# Fitting a minibinder to a DUF4251 protein

The target is a DUF4251 domain-containing protein from Weeksellaceae, possibly one domain of it: MNYFKHLFSLLFIFVAFNLFGQDFHTANIKVDYEQETGTLNISARTFTPHLEKAVGSDVGNKSGFENKLKAYVNDNVDVKINGKSLGTSYYGYQVNDKSTRIFFKYENISDINSIEVKASLLTDIFTDQQNIVTFDIKNKKNTIVLTNKNTVAKMSL

The starting binder has 63 residues: MDIYVFAKDDADDSTVFKAWDLARKAVKSGLLPDGEYTFIYEDDNSFSFYLDGETVYVEYEDN

Predicted complex (target, then binder):
């Protein structure tokens, strides 16, 4: 009699569907290299309330949010290219109702043979945080999921 | 100088990088007085800056 198996399958689908429709502890990090200009662009999209909690400031706090954001990302983002650490290189941010993007820009990058991106954003406030890093470099794409136990995404070219 | 960036809708990453390029160039050129600026993305080619609650508009020209 398979009715209980179908019932469990329907319940699992319903539970999984609700889990995907709920608050996730995720961030999306895109790493894009403009070879003709020698520019590496990184954006990290976070949920705004999560970022506010980690930074310790409301995005509407005009006297302090960006300075605290800079300090926070300095501790949580680092880029290494061809074995050389280049630091955080914060460039700016942009706020929506639900999400805030953080931008990083590295100039004078003549070529990339290897890249390492440290991204421990929000792992200090959520033990289940997943930072999804997508590389798009020299027509190669790769996606790596980072956690509080593995905060460095690597790619060889 | 403090620059805050708000947008009503998502812009492409390349658009937001370009907006920050313009803001930083404007600050570096001395076109804007020191203060707290709020950048608001209006649409594909225009941005609004606020200085302490008053609008300082800087129209972007492509290229």
């Amino acid at each position: 009699m398979n009715y209980f198996k179908h019932l469990f399958s329907l319940l699992f689908i319903f539970v999984a569907f609700n889990l995907f429709g709920q608050d996730f502890h995720t961030a999306n990090i895109k790493v894009d290299y403009e070879q003709e200009t020698g520019t590496l662009n990184i954006s990290a999209r976070t949920f705004t309330p999560h970022l506010e909690k980690a930074v310790g400031s409301d995005v509407g706090n005009k006297s302090g949010f960006e300075n605290k954001l800079k300090a926070y990302v300095n501790d949580n983002v680092d880029v290494k290219i061809n074995g050389k650490s280049l630091g955080t290189s914060y460039y700016g941010y942009q706020v929506n109702d639900k999400s805030t993007r953080i931008f990083f820009k590295y100039e004078n990058i003549s070529d990339i043979n290897s890249i390492e991106v440290k991204a421990s954003l929000l792992t200090d406030i959520f033990t289940d945080q997943q930072n999804i890093v997508t590389f798009d470099i020299k027509n190669k794409k790769n996606t790596i999921v980072l956690t509080n136990k593995n905060t460095v995404a690597k790619m060889s070219l | 100088m403090d620059i805050y960036v708000f947008a009503k809708d998502d812009a492409d990453d390349s658009t937001v990088f370009k907006a920050w390029d313009l803001a930083r160039k404007a600050v570096k050129s001395g076109l804007l007085p020191d203060g707290e600026y709020t950048f608001i993305y209006e649409d594909d080619n225009s941005f609004s800056f606020y200085l302490d609650g008053e609008t300082v508009y800087v129209e972007y020209e492509d290229n």

The target site lies mostly on strands, which carry aromatic residues (Y91, Y93, F103, F104) and basic ones (K30, R45, R101, K105). Target K62 and N96 sit in loops, and S63 and E66 are helical. All structures and binding outcomes here are computed, not measured.

Each candidate mutates the running best, initially the starting binder, for which no reliable bound pose is predicted.

## The first helix and nearby segments

Q: What does F17H do in the binder's first helix?

A: The predicted effect is negative. Neither version docks convincingly, so contacts offer no explanation, though histidine's more polar ring may be a poorer partner for a hydrophobic surface.

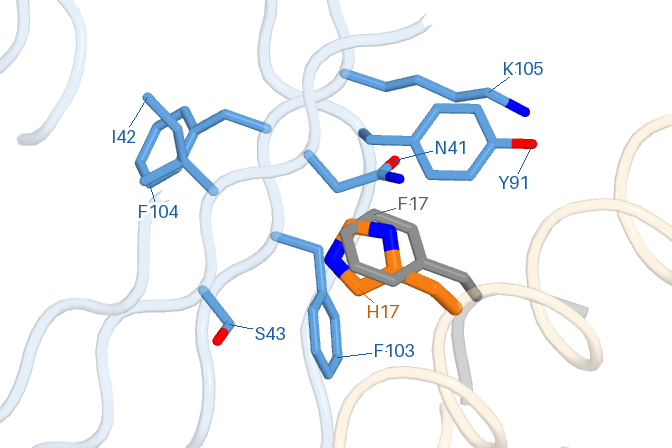
F17H near target N41, Y91, F103 and K105, with the old side chain gray, the new one orange and target residues blue. In every panel, a dashed line is a polar contact in that particular model; the description keeps to bonds found in a majority of the models.

Q: How does V16E, one position earlier, fare?

A: It scores below the running best. The pose remains uncertain, so we can only guess that a charge is unwelcome in place of a small hydrophobic group.

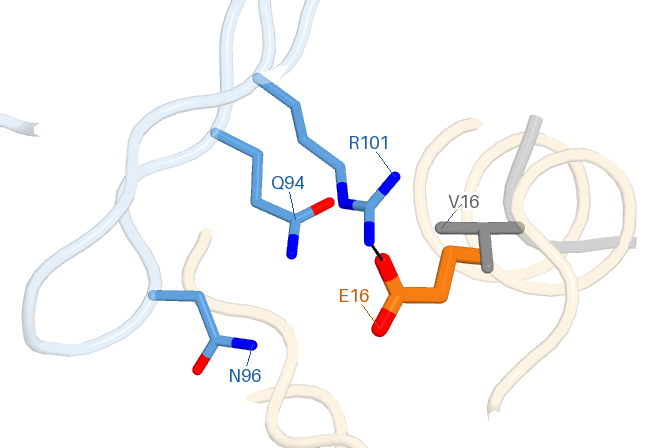
V16E near target Q94, N96 and R101, with the old binder laid onto the new pose.

Q: What about F6W/D21E, enlarging residues in the first strand and first helix?

A: The prediction hardly moves. Both mutations keep their chemical class, aromatic and acidic respectively, and no dependable pose emerges.

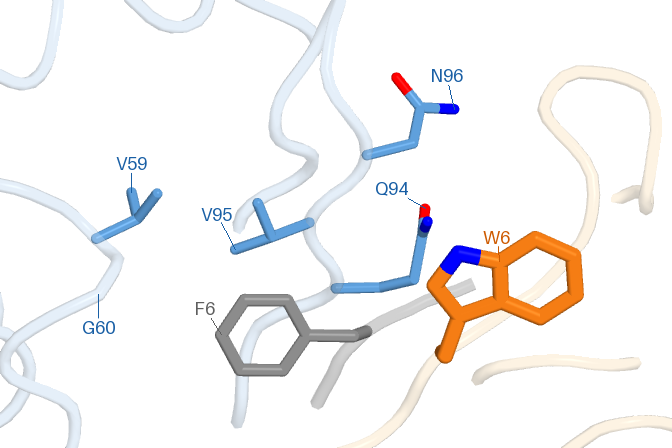
F6W near target V59, G60, Q94, V95 and N96.

Q: What happens with Y4V in the first strand?

A: It scores about level with the running best. Without a settled pose, this says little about what the tyrosine could do at an interface.

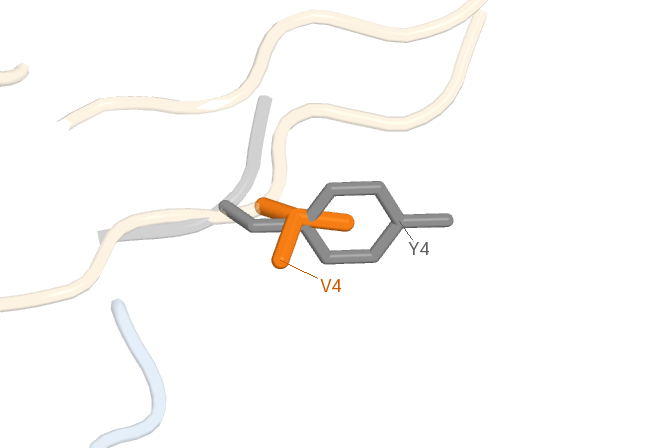
Y4V, with the old binder laid onto the new pose and no target residue close enough to draw.

Q: How does A11L affect the loop before the helix?

A: It is expected to reduce affinity. Leucine adds hydrophobic bulk, but the pose is too uncertain to show why that hurts. The starting binder remains the running best.

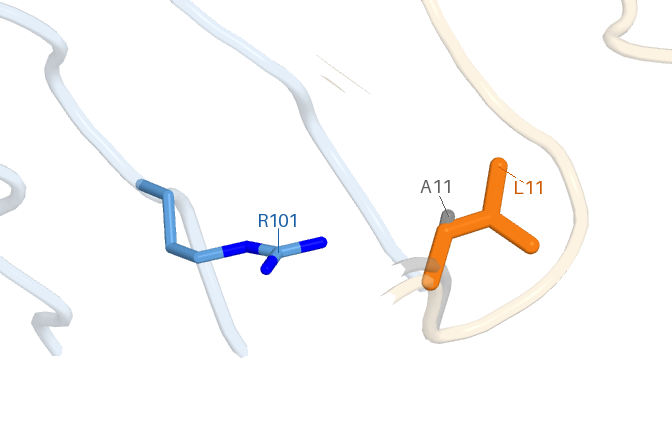
A11L beside target R101.

Q: What follows from W20F/V56I, in the first helix and fourth strand?

A: The modelled interface improves, and this becomes the running best. A credible pose appears, with binder F20 resting against target Y91, G92, Y93 and F103, while I56 makes no lasting target contact. Glycine has no side chain, so G92 may leave a hollow that fits phenylalanine better than tryptophan. Since the mutations arrive together, neither can take sole credit.

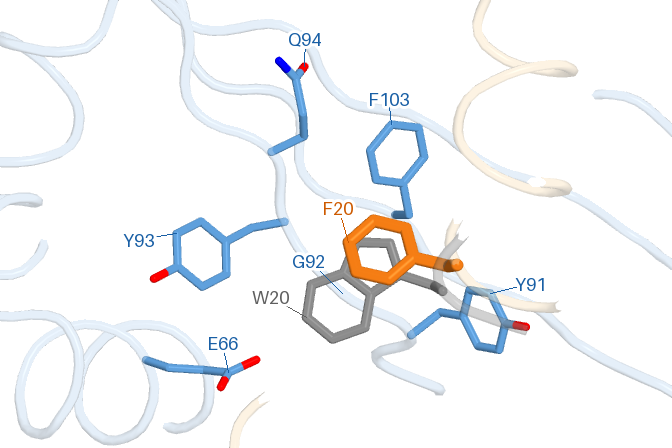
W20F near target Y91, G92, Y93 and F103.

Q: What does D21L do next door?

A: The predicted effect is strongly negative, and the pose becomes unreliable. Binder D21 only grazed target Y91, which hardly explains so large a loss. Its charge may matter, which would fit the earlier tolerance of glutamate in F6W/D21E.

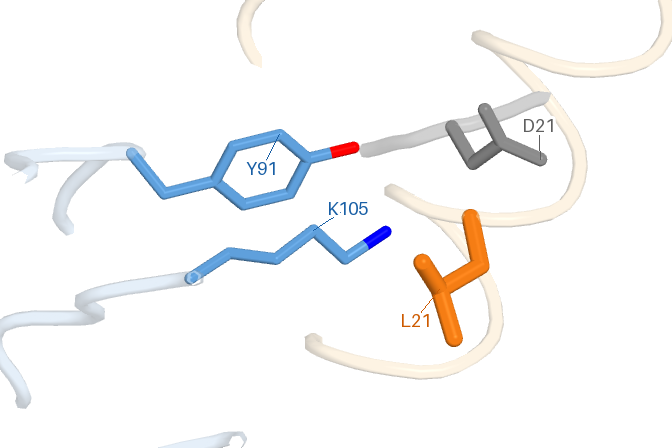
D21L near target Y91 and K105, with the variant laid onto the earlier design's pose.

Q: How does A11V/F20M, in the loop and helix, compare?

A: It scores below the running best and no longer docks reliably. Binder A11 had a backbone hydrogen bond to target R101, and F20 lay in the aromatic patch. Branched valine might disturb the loop, or flexible methionine might replace the ring poorly; the pair cannot tell us which.

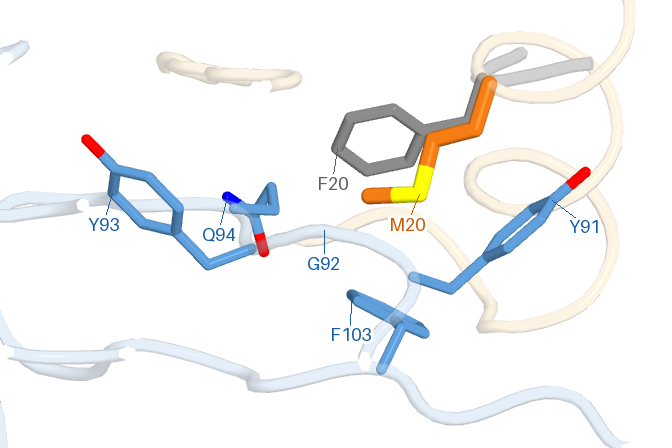
F20M near target Y91, G92, Y93 and F103.

## The strand edge and the supporting fold

Q: What is the effect of D2S in the binder's first strand?

A: It is expected to enhance affinity greatly, and it is carried forward. Binder D2 placed a negative charge near target E66, whereas neutral S2 hydrogen-bonds to that residue. Relief of repulsion is the likely reason. Elsewhere, binder F17 gains packing against target F104 and K105.

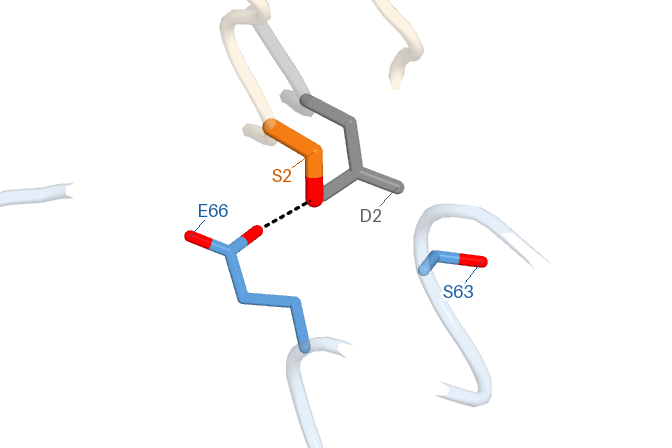
D2S near target S63 and E66.

Q: And L22V, in the first helix?

A: The modelled interface deteriorates sharply. Neither residue keeps contact with the target, so the cause may be internal: valine is smaller, favors helices less and could weaken the binder's fold.

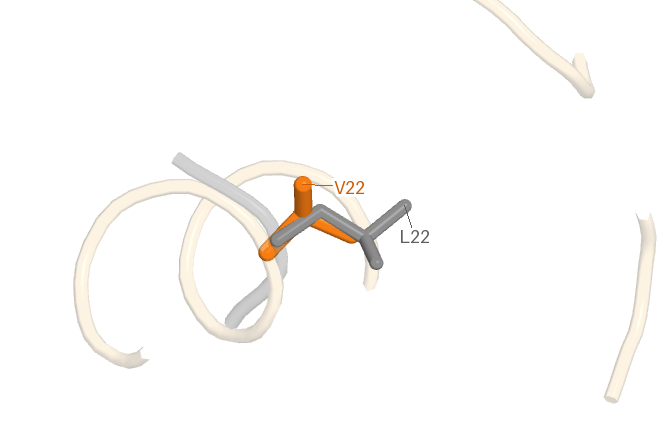
L22V, with no target residue close enough to draw.

Q: What does Y4S do to the first strand?

A: It scores far below the running best. Binder Y4 packed against target K62 and Y93 and hydrogen-bonded to the backbone of S63. Serine merely brushes Y93, and binder F17 also loses its contact with target F104. Tyrosine's reach and ring probably matter once the binder is docked; Y4V made little difference, but came before there was a defined interface to lose.

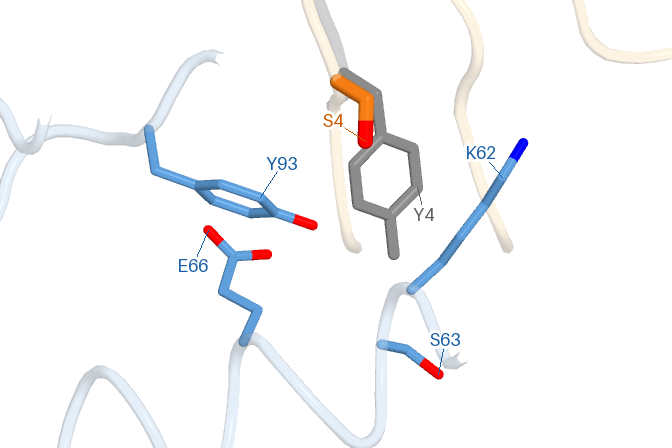
Y4S near target K62, S63, E66 and Y93.

Q: How does Y41P, in the binder's second strand, turn out?

A: The predicted effect is positive, making this the running best. Neither side chain holds a contact with the target, so the gain has no direct explanation. Proline restricts the backbone and may subtly adjust the fold.

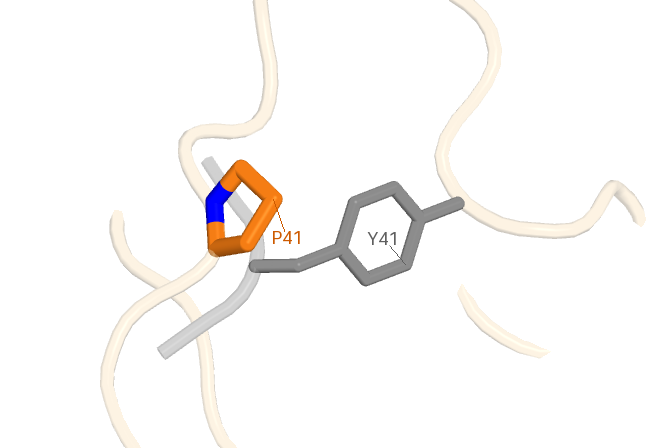
Y41P, with no target residue close enough to draw.

## Contacts along the helix, loop and strands

Q: What happens when D13E lengthens an acidic side chain in the helix?

A: A large drop in affinity is predicted. Binder D13 hydrogen-bonded to target S43, formed a salt bridge with R101 and packed against F103. Glutamate keeps the R101 bridge and reaches target K30 for packing and a new bridge, but gives up S43 and F103. The shorter side chain's fit appears to matter more than added charge pairing.

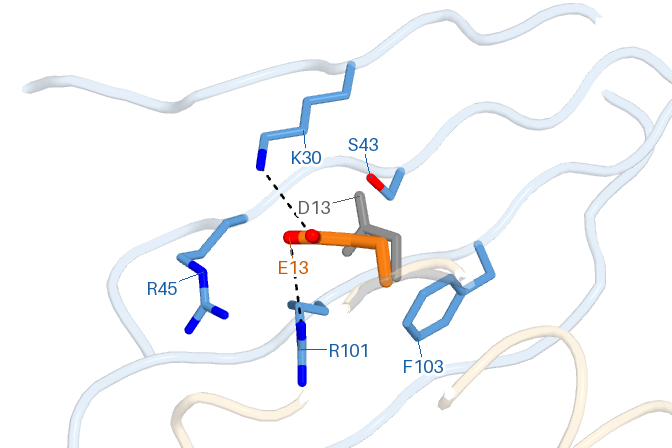
D13E among target K30, S43, R45, R101 and F103.

Q: What does A7L do in the loop?

A: The predicted effect is roughly neutral, and A7 stays. Its backbone hydrogen bonds to target Q94 and N96 give way to leucine packing on Q94, while binder F17 loses touch with target F104. The gains and losses may cancel.

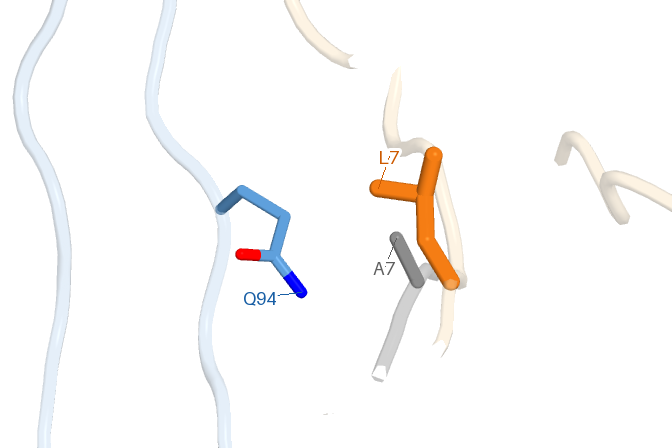
A7L beside target Q94.

Q: How does F20Y, which adds a hydroxyl in the helix, fare?

A: The modelled interface deteriorates badly, leaving no trustworthy pose. Binder F20 sat against target Y91, G92, Y93 and F103, where a hydroxyl may lack room or a bonding partner. Together with the tryptophan and methionine versions, which also lacked reliable poses, this suggests a spot suited to a compact, nonpolar ring.

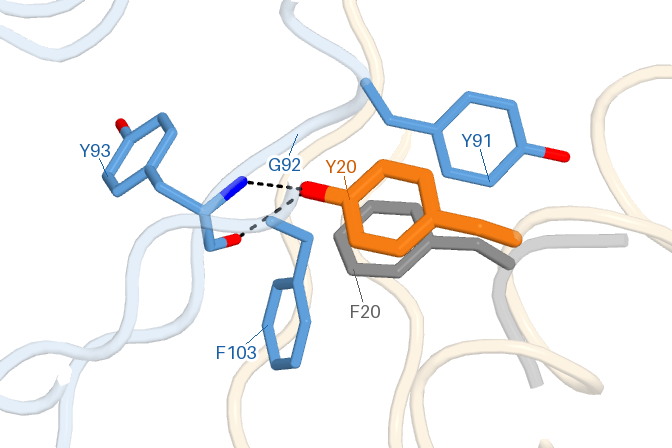
F20Y near target Y91, G92, Y93 and F103.

Q: What about V5I in the first strand?

A: The prediction is essentially unchanged, and V5 stays. Both branched residues only skim target Q94, so the extra carbon seems to add little.

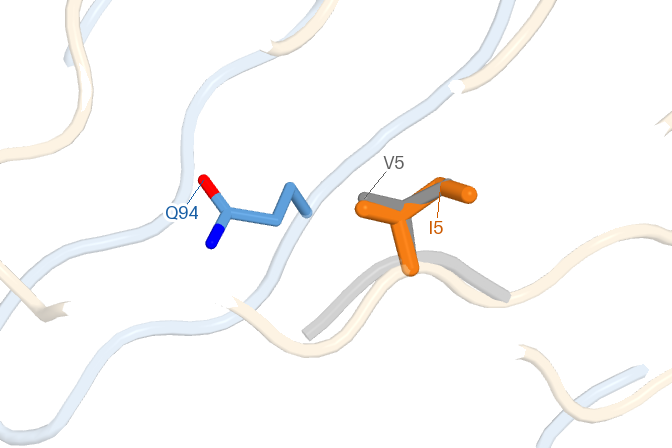
V5I beside target Q94.

Q: What does E61I do in the fourth strand?

A: It scores below the running best. Binder E61 lightly touched target K62 and S63, while isoleucine has no persistent contact, and binder F17 loses its packing on target K105. Glutamate may offer a loose attraction to K62, though such faint contacts make that tentative.

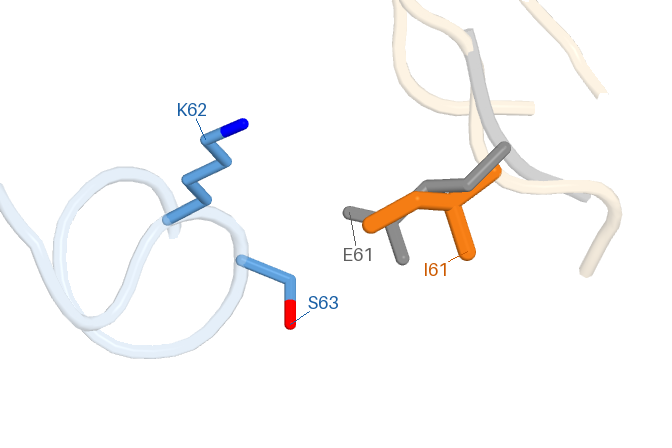
E61I near target K62 and S63.

## The assembled interface

The overall best carries D2S/W20F/Y41P/V56I, scores far above the start and has a confidently predicted interface: MSIYVFAKDDADDSTVFKAFDLARKAVKSGLLPDGEYTFIPEDDNSFSFYLDGETIYVEYEDN

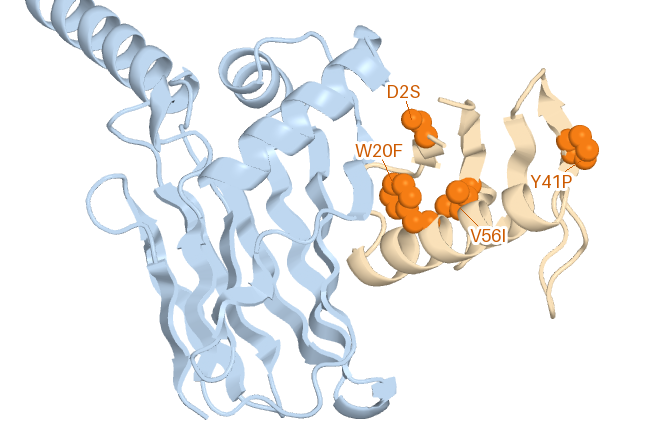
The final complex, with the target pale blue, the binder pale orange and side chains that differ from the start as orange spheres.

Q: What does this target want from a binder?

A: The predictions favor a helix with a hydrophobic face. Binder F20 covers target Y91, G92, Y93 and F103; F17 lies against N41, Y91 and F103 through K105; and V16 meets Q94 and F103. Polar residues border this patch. Short, acidic binder D13 engages target S43 and R101, D21 bonds to Y91 and K105, and R24 both packs on and hydrogen-bonds to Y91.

Beside the helix, the models favor tyrosine at binder position 4, reaching target K62, S63 and Y93. The backbones of binder A7, D9 and A11 bond to target Q94 and N96, R45, and R101 respectively, and binder E59 pairs with target K62. Neutral serine is preferred at binder position 2. Its bond to target E66 is not among the final model's main contacts, so avoiding repulsion may be its chief value.

The predictions argue against an acid at binder position 2 or 16, histidine at 17, tyrosine at 20, serine at 4, a longer acid at 13, and the hydrophobic replacements tried at 11, 21 and 61. They also favor L22 and P41, a reminder that residues with no steady target contact can still shape predicted binding.